A nanobody against a helix-turn-helix domain

The target, a helix-turn-helix type 11 domain-containing protein from the Terrabacteria group, has this sequence: MDGGEDAQGANDDISKCNNCTLDCTLEELTLLRLLVSEPTMTQKQLAEALGVSERTVKTRTVDLQTRQLLHREGGRRNGRWVVPSVVQDELGVAG

The starting binder, a nanobody of 122 residues, has this one: QVQLVESGGGLVQAGGSLRLSCAASGSTGIVLLNGWYRQAPGKQRELVAVIFSNGVTYYADSVEGRSTISSDNAKNTVYLQLSSLKPEDTAVYYCNAVMRYRYNPYEINFYWGQGTQVTVSS

Let's look at the site, numbering each chain sequentially rather than by an antibody scheme. One helical stretch of the target presents Leu26, Leu29, Thr30, Arg33 and Leu34, with Leu91 nearby. Glu38 and Met41 lie in a loop, and another helical stretch presents Gln45, Glu48, Ala49 and Leu50. Broadly, the binder's CDR2 faces the first stretch and its CDR3 the loop and the second, with CDR1 and the framework also in contact. Every structure and every effect on binding here is computed, and none is measured in a laboratory. Swaps are always in the binder, and each trial is compared with the best design so far, the working design.

We begin with p.Phe52Met, p.Val56Ile and p.Asn96Pro. In CDR2, Phe52 rests on the target's Thr30, Arg33 and Leu34, while Val56 grazes Arg33 and Gly92. In CDR3, Asn96 hydrogen-bonds to the backbone of target Ala49. Predicted binding is sharply reduced, and no reliable pose emerges. Proline cannot donate that hydrogen bond and methionine lacks the flat ring, but we cannot assign the blame to one swap.

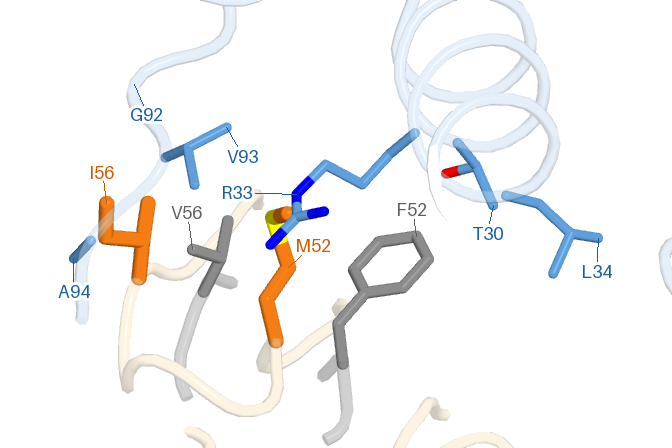
The swaps p.Phe52Met and p.Val56Ile, laid onto the earlier pose near target Thr30, Arg33 and Leu34, with old side chains gray, new ones orange and target residues blue. Throughout, dashed lines are the polar contacts of just the one model drawn; the text follows the consensus of the predictions, so the two can differ.

Next come p.Arg100Lys and p.Tyr106His, both in CDR3. Arg100 forms a salt bridge with the target's Glu38, and Tyr106 only brushes its Gln45. The pair comes out ahead in the prediction and enters the working design. Lys100 keeps the bridge and also packs against Glu38, while His106 remains marginal. A snugger fit of the positive charge may help, though neither swap is tested alone.

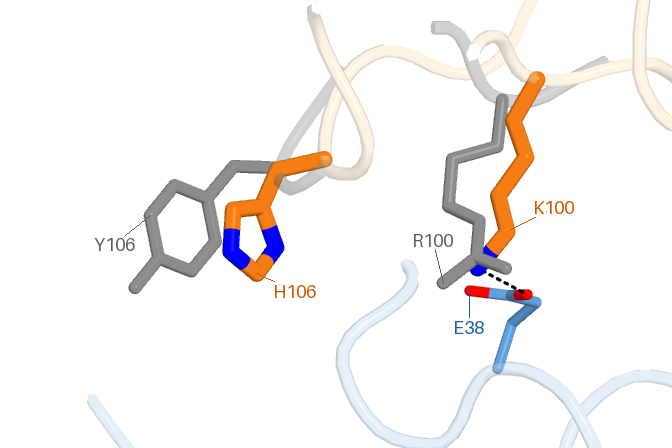
The swaps p.Arg100Lys and p.Tyr106His, with target Glu38.

Now take p.Val50His in CDR2, where valine sits against the target's Thr30. Computed binding drops steeply, and the binder can no longer be placed with confidence. A larger, polar ring probably does not fit where a compact hydrophobic side chain meets the helix.

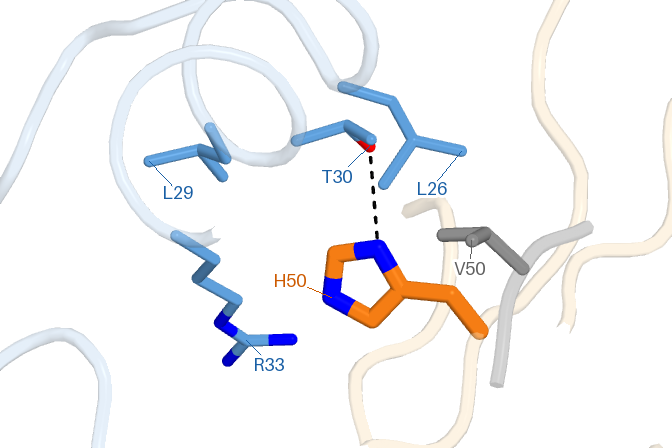
The swap p.Val50His, with target Leu26, Leu29, Thr30 and Arg33.

The following trial combines p.Leu33Ile and p.Phe52Tyr. The binder's Leu33, in CDR1, touches target Leu34, and Phe52 now lies on target Thr30 and Arg33. Together the swaps are predicted to destabilize the complex severely, leaving no dependable pose. Both look conservative, yet branching near the backbone or an added hydroxyl could each disturb close packing.

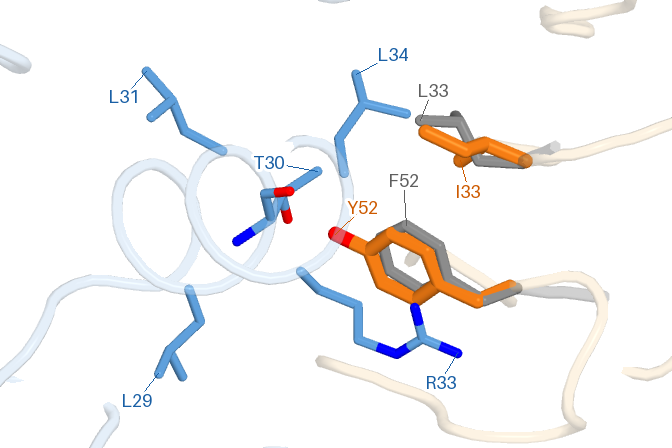
The swaps p.Leu33Ile and p.Phe52Tyr, laid onto the earlier pose near target Thr30, Arg33 and Leu34.

With p.Asn54Tyr, we replace a CDR2 residue that hydrogen-bonds to the target's Arg33. Predicted binding is essentially unchanged, and the working design keeps asparagine. Tyrosine makes only a glancing contact with Arg33, which suggests that the neutral hydrogen bond contributes little.

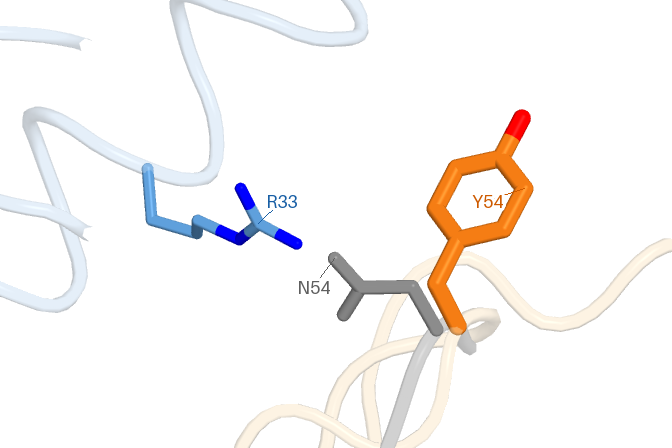
The swap p.Asn54Tyr, with target Arg33.

In CDR3, p.Val98Ile enlarges a side chain that packs against target Ala49. This variant falls behind in the prediction. Isoleucine keeps Ala49 and reaches target Leu34 as well, so lost contacts do not explain the result. Perhaps the extra carbon crowds a space that valine already fills.

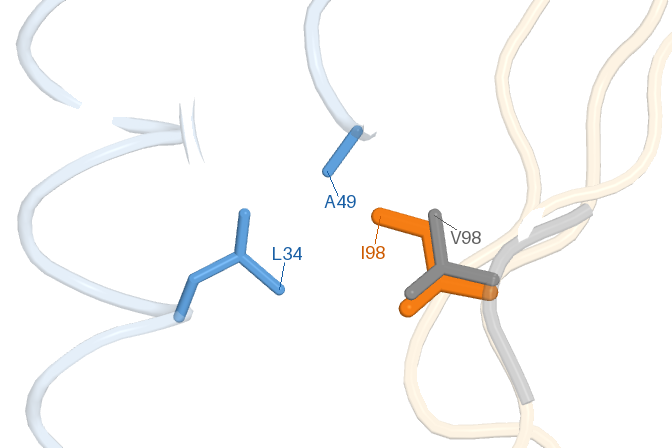
The swap p.Val98Ile, with target Leu34 and Ala49.

Then comes p.Phe52Trp, at the ring lying on the target's Thr30 and Arg33. Computed binding goes down. Tryptophan keeps both neighbors and adds target Leu34. Elsewhere, the binder's Leu47 meets target Glu27, and its Trp112 hydrogen-bonds to the backbone of target Glu48. The larger ring may shift the binder into a less favorable seat, since added contact brings no benefit here.

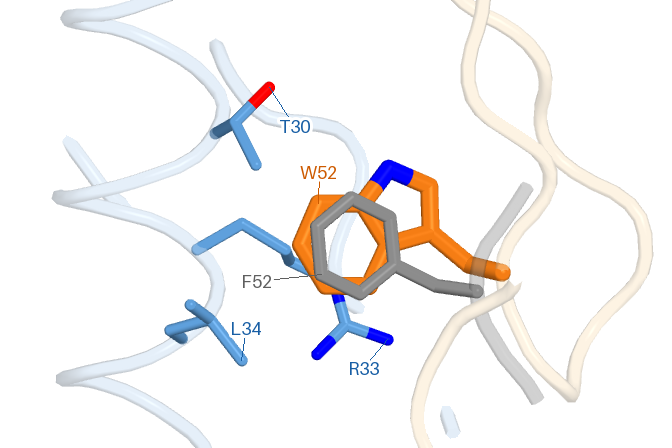
The swap p.Phe52Trp, with target Thr30, Arg33 and Leu34.

Over in CDR1, p.Leu32Phe changes a residue that leans on the target's Glu38. Predicted binding is reduced, so leucine stays. Phenylalanine touches the same glutamate, and the contacts offer no clear explanation, although a rigid ring may be harder to accommodate there.

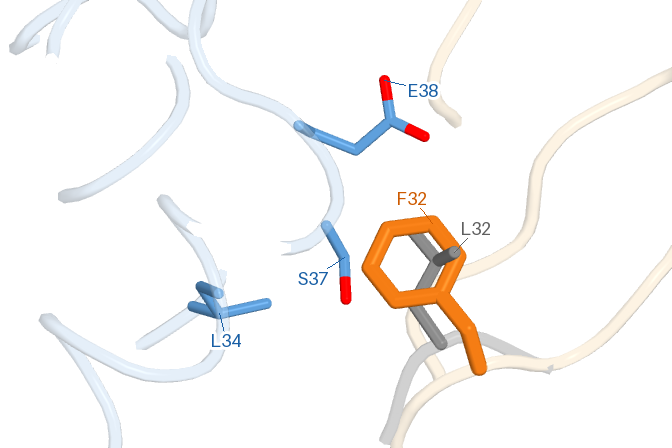
The swap p.Leu32Phe, with target Leu34, Ser37 and Glu38.

Our next swap is p.Phe110Ala, in CDR3, where the ring covers the target's Gln45, Glu48 and Ala49. It is predicted to stabilize the complex, and we carry it forward. Alanine still touches Glu48 and Ala49, and the backbone of the binder's His106 gains a hydrogen bond to Gln45. Removing the ring plausibly lets the loop settle closer to this helix.

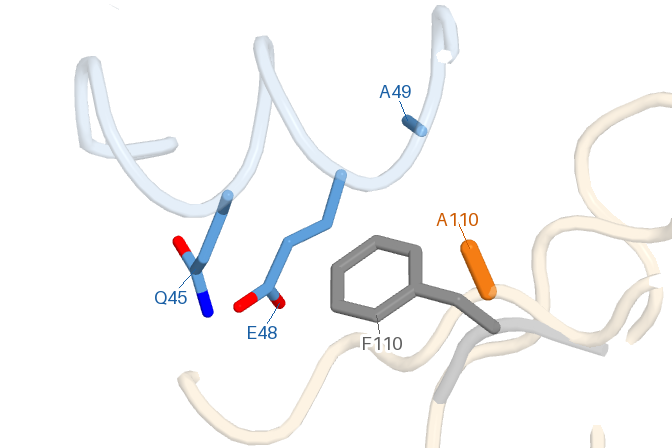
The swap p.Phe110Ala, with target Gln45, Glu48 and Ala49.

Back in CDR2, consider p.Tyr58Leu. The tyrosine packs against target Leu26, Leu29 and Arg33, and hydrogen-bonds to the backbone of target Leu91. Computed binding goes up, and leucine joins the working design. It keeps only the Leu26 contact, and the binder's Asn54 loses its hydrogen bond to Arg33. The contacts do not account for the gain, though an aliphatic chain may suit this leucine-rich patch better than a ring.

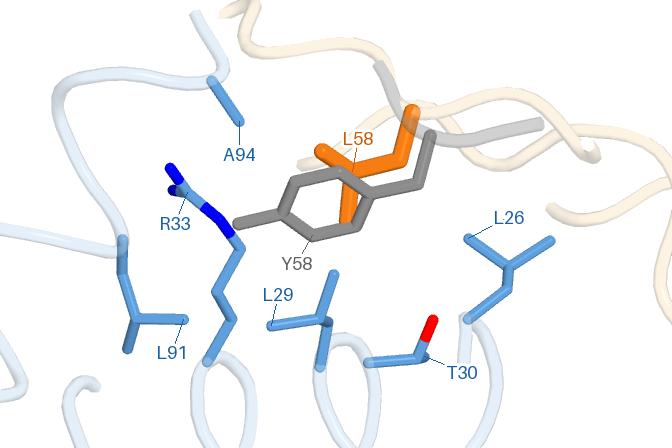
The swap p.Tyr58Leu, with target Leu26, Leu29, Arg33 and Leu91.

Now p.Phe52Tyr is tried alone, with the phenylalanine still resting on target Thr30 and Arg33. It comes out behind in the prediction. Tyrosine stays against Arg33 but trades packing on Thr30 for a hydrogen bond. Taken with tryptophan, this suggests a spot that suits a plain ring and has little room for additions.

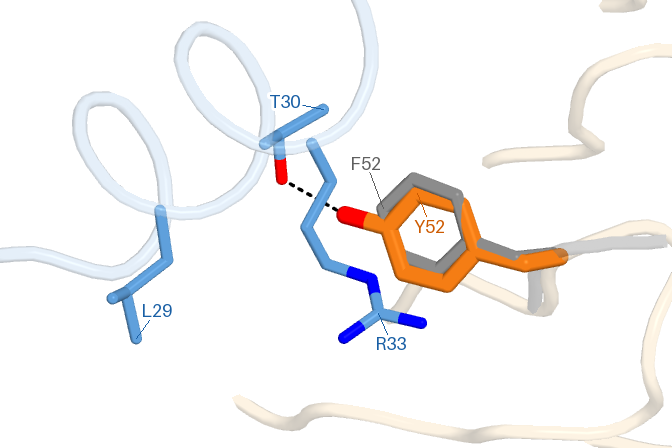
The swap p.Phe52Tyr, with the old binder laid onto the new pose beside target Leu29, Thr30 and Arg33.

Another trial pairs p.Phe52Asn with p.Lys100Pro. Phe52 supplies the packing on target Thr30 and Arg33, and Lys100 the salt bridge to target Glu38. Predicted binding is greatly reduced, with no trustworthy pose to inspect. Losing both a hydrophobic contact and a charge pair is a likely cause, and proline may also distort CDR3, but their shares are unknown.

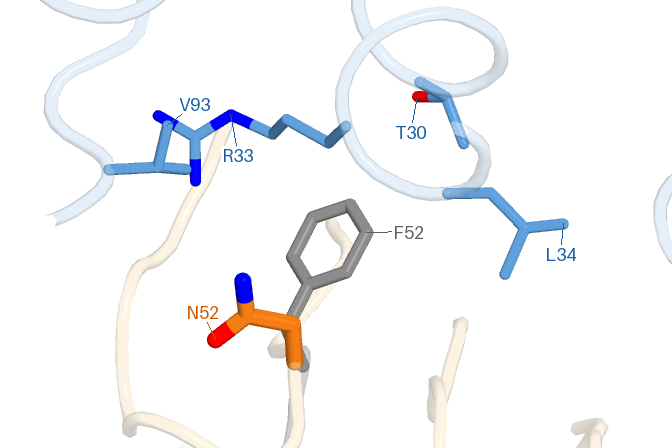
The swap p.Phe52Asn, with target Thr30, Arg33 and Leu34.

We turn to p.Ala110Tyr, where the alanine currently touches the target's Glu48. The swap is predicted to destabilize the complex. Tyrosine spreads across target Gln45, Glu48 and Ala49, much as phenylalanine did, while the binder's Trp112 loses a hydrogen bond it has by now formed with the Glu48 backbone. Again, a ring here seems to hold the binder away from the helix.

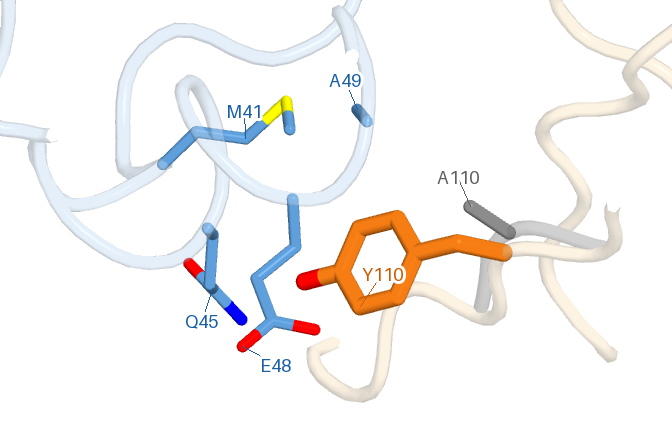
The swap p.Ala110Tyr, with the old binder laid onto the new pose beside target Gln45, Glu48 and Ala49.

Next is p.Asn54Asp, at a CDR2 residue that by this stage has no steady contact with the target. Predicted binding is improved, and the working design takes the swap. Aspartate forms a salt bridge with target Arg33. Since its shape is nearly that of asparagine, the negative charge is the likely reason, something tyrosine could not offer either.

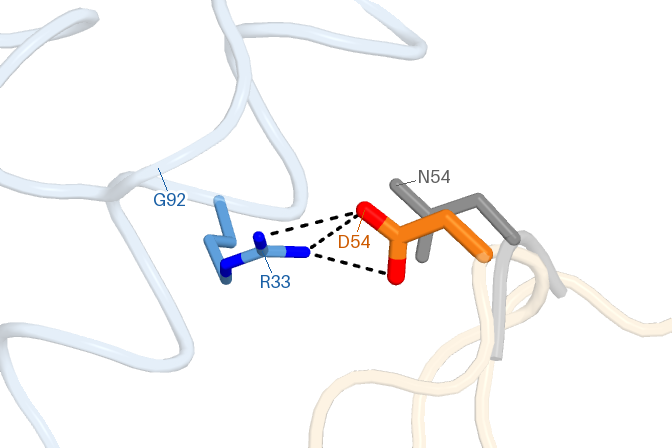
The swap p.Asn54Asp, with target Arg33 and Gly92.

Now p.Leu33Ala, p.Ser53Gly and p.Leu58Met arrive together. The binder's Leu33 touches target Leu34, Ser53 has no stable partner, and Leu58 touches target Leu26. The combination comes out ahead in the prediction, and all three swaps are kept. Ala33 only skims Leu34 and Gly53 has no steady contact, but Met58 reaches target Leu26, Leu29 and Leu91. The binder's Leu47 gains packing and a backbone hydrogen bond with target Glu27, and Ala110 touches target Ala49 again. Methionine may fill the leucine patch while the smaller residues let the binder settle, though no swap can claim the credit alone.

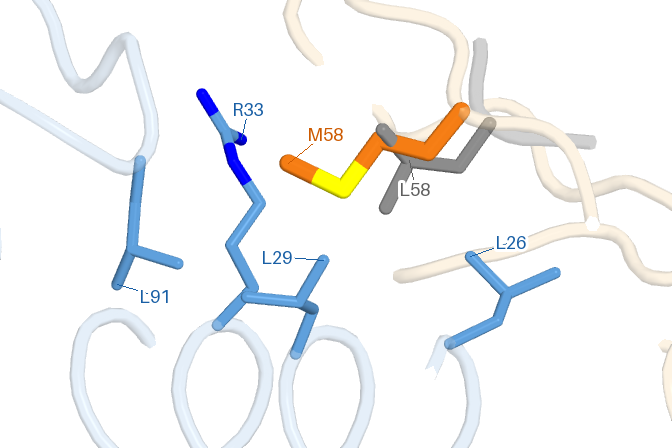
The swap p.Leu58Met, with target Leu26, Leu29, Arg33 and Leu91.

In CDR3 we then have p.Asn96Val, p.Lys100Tyr and p.Ala110Tyr. Asn96 bonds to the backbone of target Ala49, Lys100 pairs with target Glu38, and Ala110 sits against target Glu48 and Ala49. Computed binding falls a long way, and the pose becomes uncertain. Tyrosine at 110 is already unfavorable alone in an earlier prediction, and removing the hydrogen bond donor and the charge probably adds to the cost.

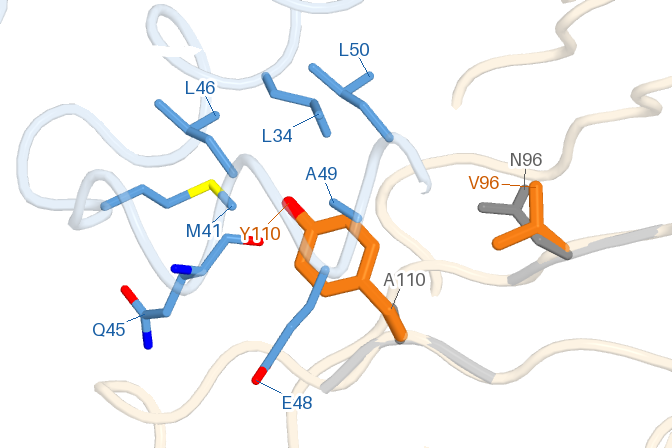
The swaps p.Ala110Tyr and p.Asn96Val, laid onto the earlier pose near target Gln45, Glu48, Ala49 and Leu50.

Consider p.Ala110Ser, at that same alanine against target Glu48 and Ala49. Predicted binding holds about level, and alanine remains. Serine packs on Glu48 and hydrogen-bonds to the Ala49 backbone, so small size appears to matter more here than polarity.

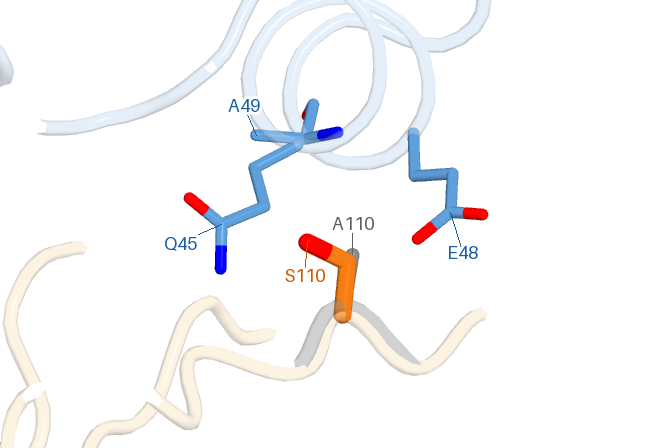
The swap p.Ala110Ser, with the old binder laid onto the new pose beside target Gln45, Glu48 and Ala49.

The best design overall therefore carries p.Leu33Ala, p.Ser53Gly, p.Asn54Asp, p.Tyr58Met, p.Arg100Lys, p.Tyr106His and p.Phe110Ala. Its predicted binding is greatly improved over the start, and its interface is modelled with confidence.

Here is its sequence: QVQLVESGGGLVQAGGSLRLSCAASGSTGIVLANGWYRQAPGKQRELVAVIFGDGVTMYADSVEGRSTISSDNAKNTVYLQLSSLKPEDTAVYYCNAVMKYRYNPHEINAYWGQGTQVTVSS

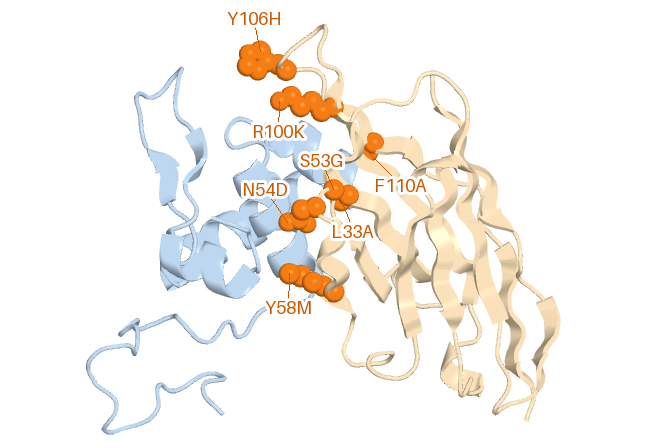
The final complex, with the target pale blue, the binder pale orange and side chains that differ from the start shown as orange spheres.

So what does this target want? The predictions favor opposite charges facing its Arg33 and Glu38, supplied by the binder's Asp54 and Lys100. They favor phenylalanine at binder position 52, lying on target Thr30 and Arg33, and an aliphatic chain at 58, with methionine spanning target Leu26, Leu29 and Leu91. Against target Glu48 and Ala49, they favor a small residue at 110, alanine or serine, with valine at 98.

The modelled interface also holds the target's backbone through the binder's Asn96 and Trp112, while binder Leu47 meets target Leu26 and Glu27, and binder Ile108 meets target Glu38 and Met41. These look worth preserving, although none is tested alone.

What the predictions mainly discourage is added bulk: histidine at binder position 50, phenylalanine at 32, isoleucine at 98, tyrosine or tryptophan at 52, and an aromatic ring at 110. Combinations that remove Asn96 or the positive charge at 100 also fare badly. On this surface, they favor a close fit with matched charges over side chains that simply touch more of the target.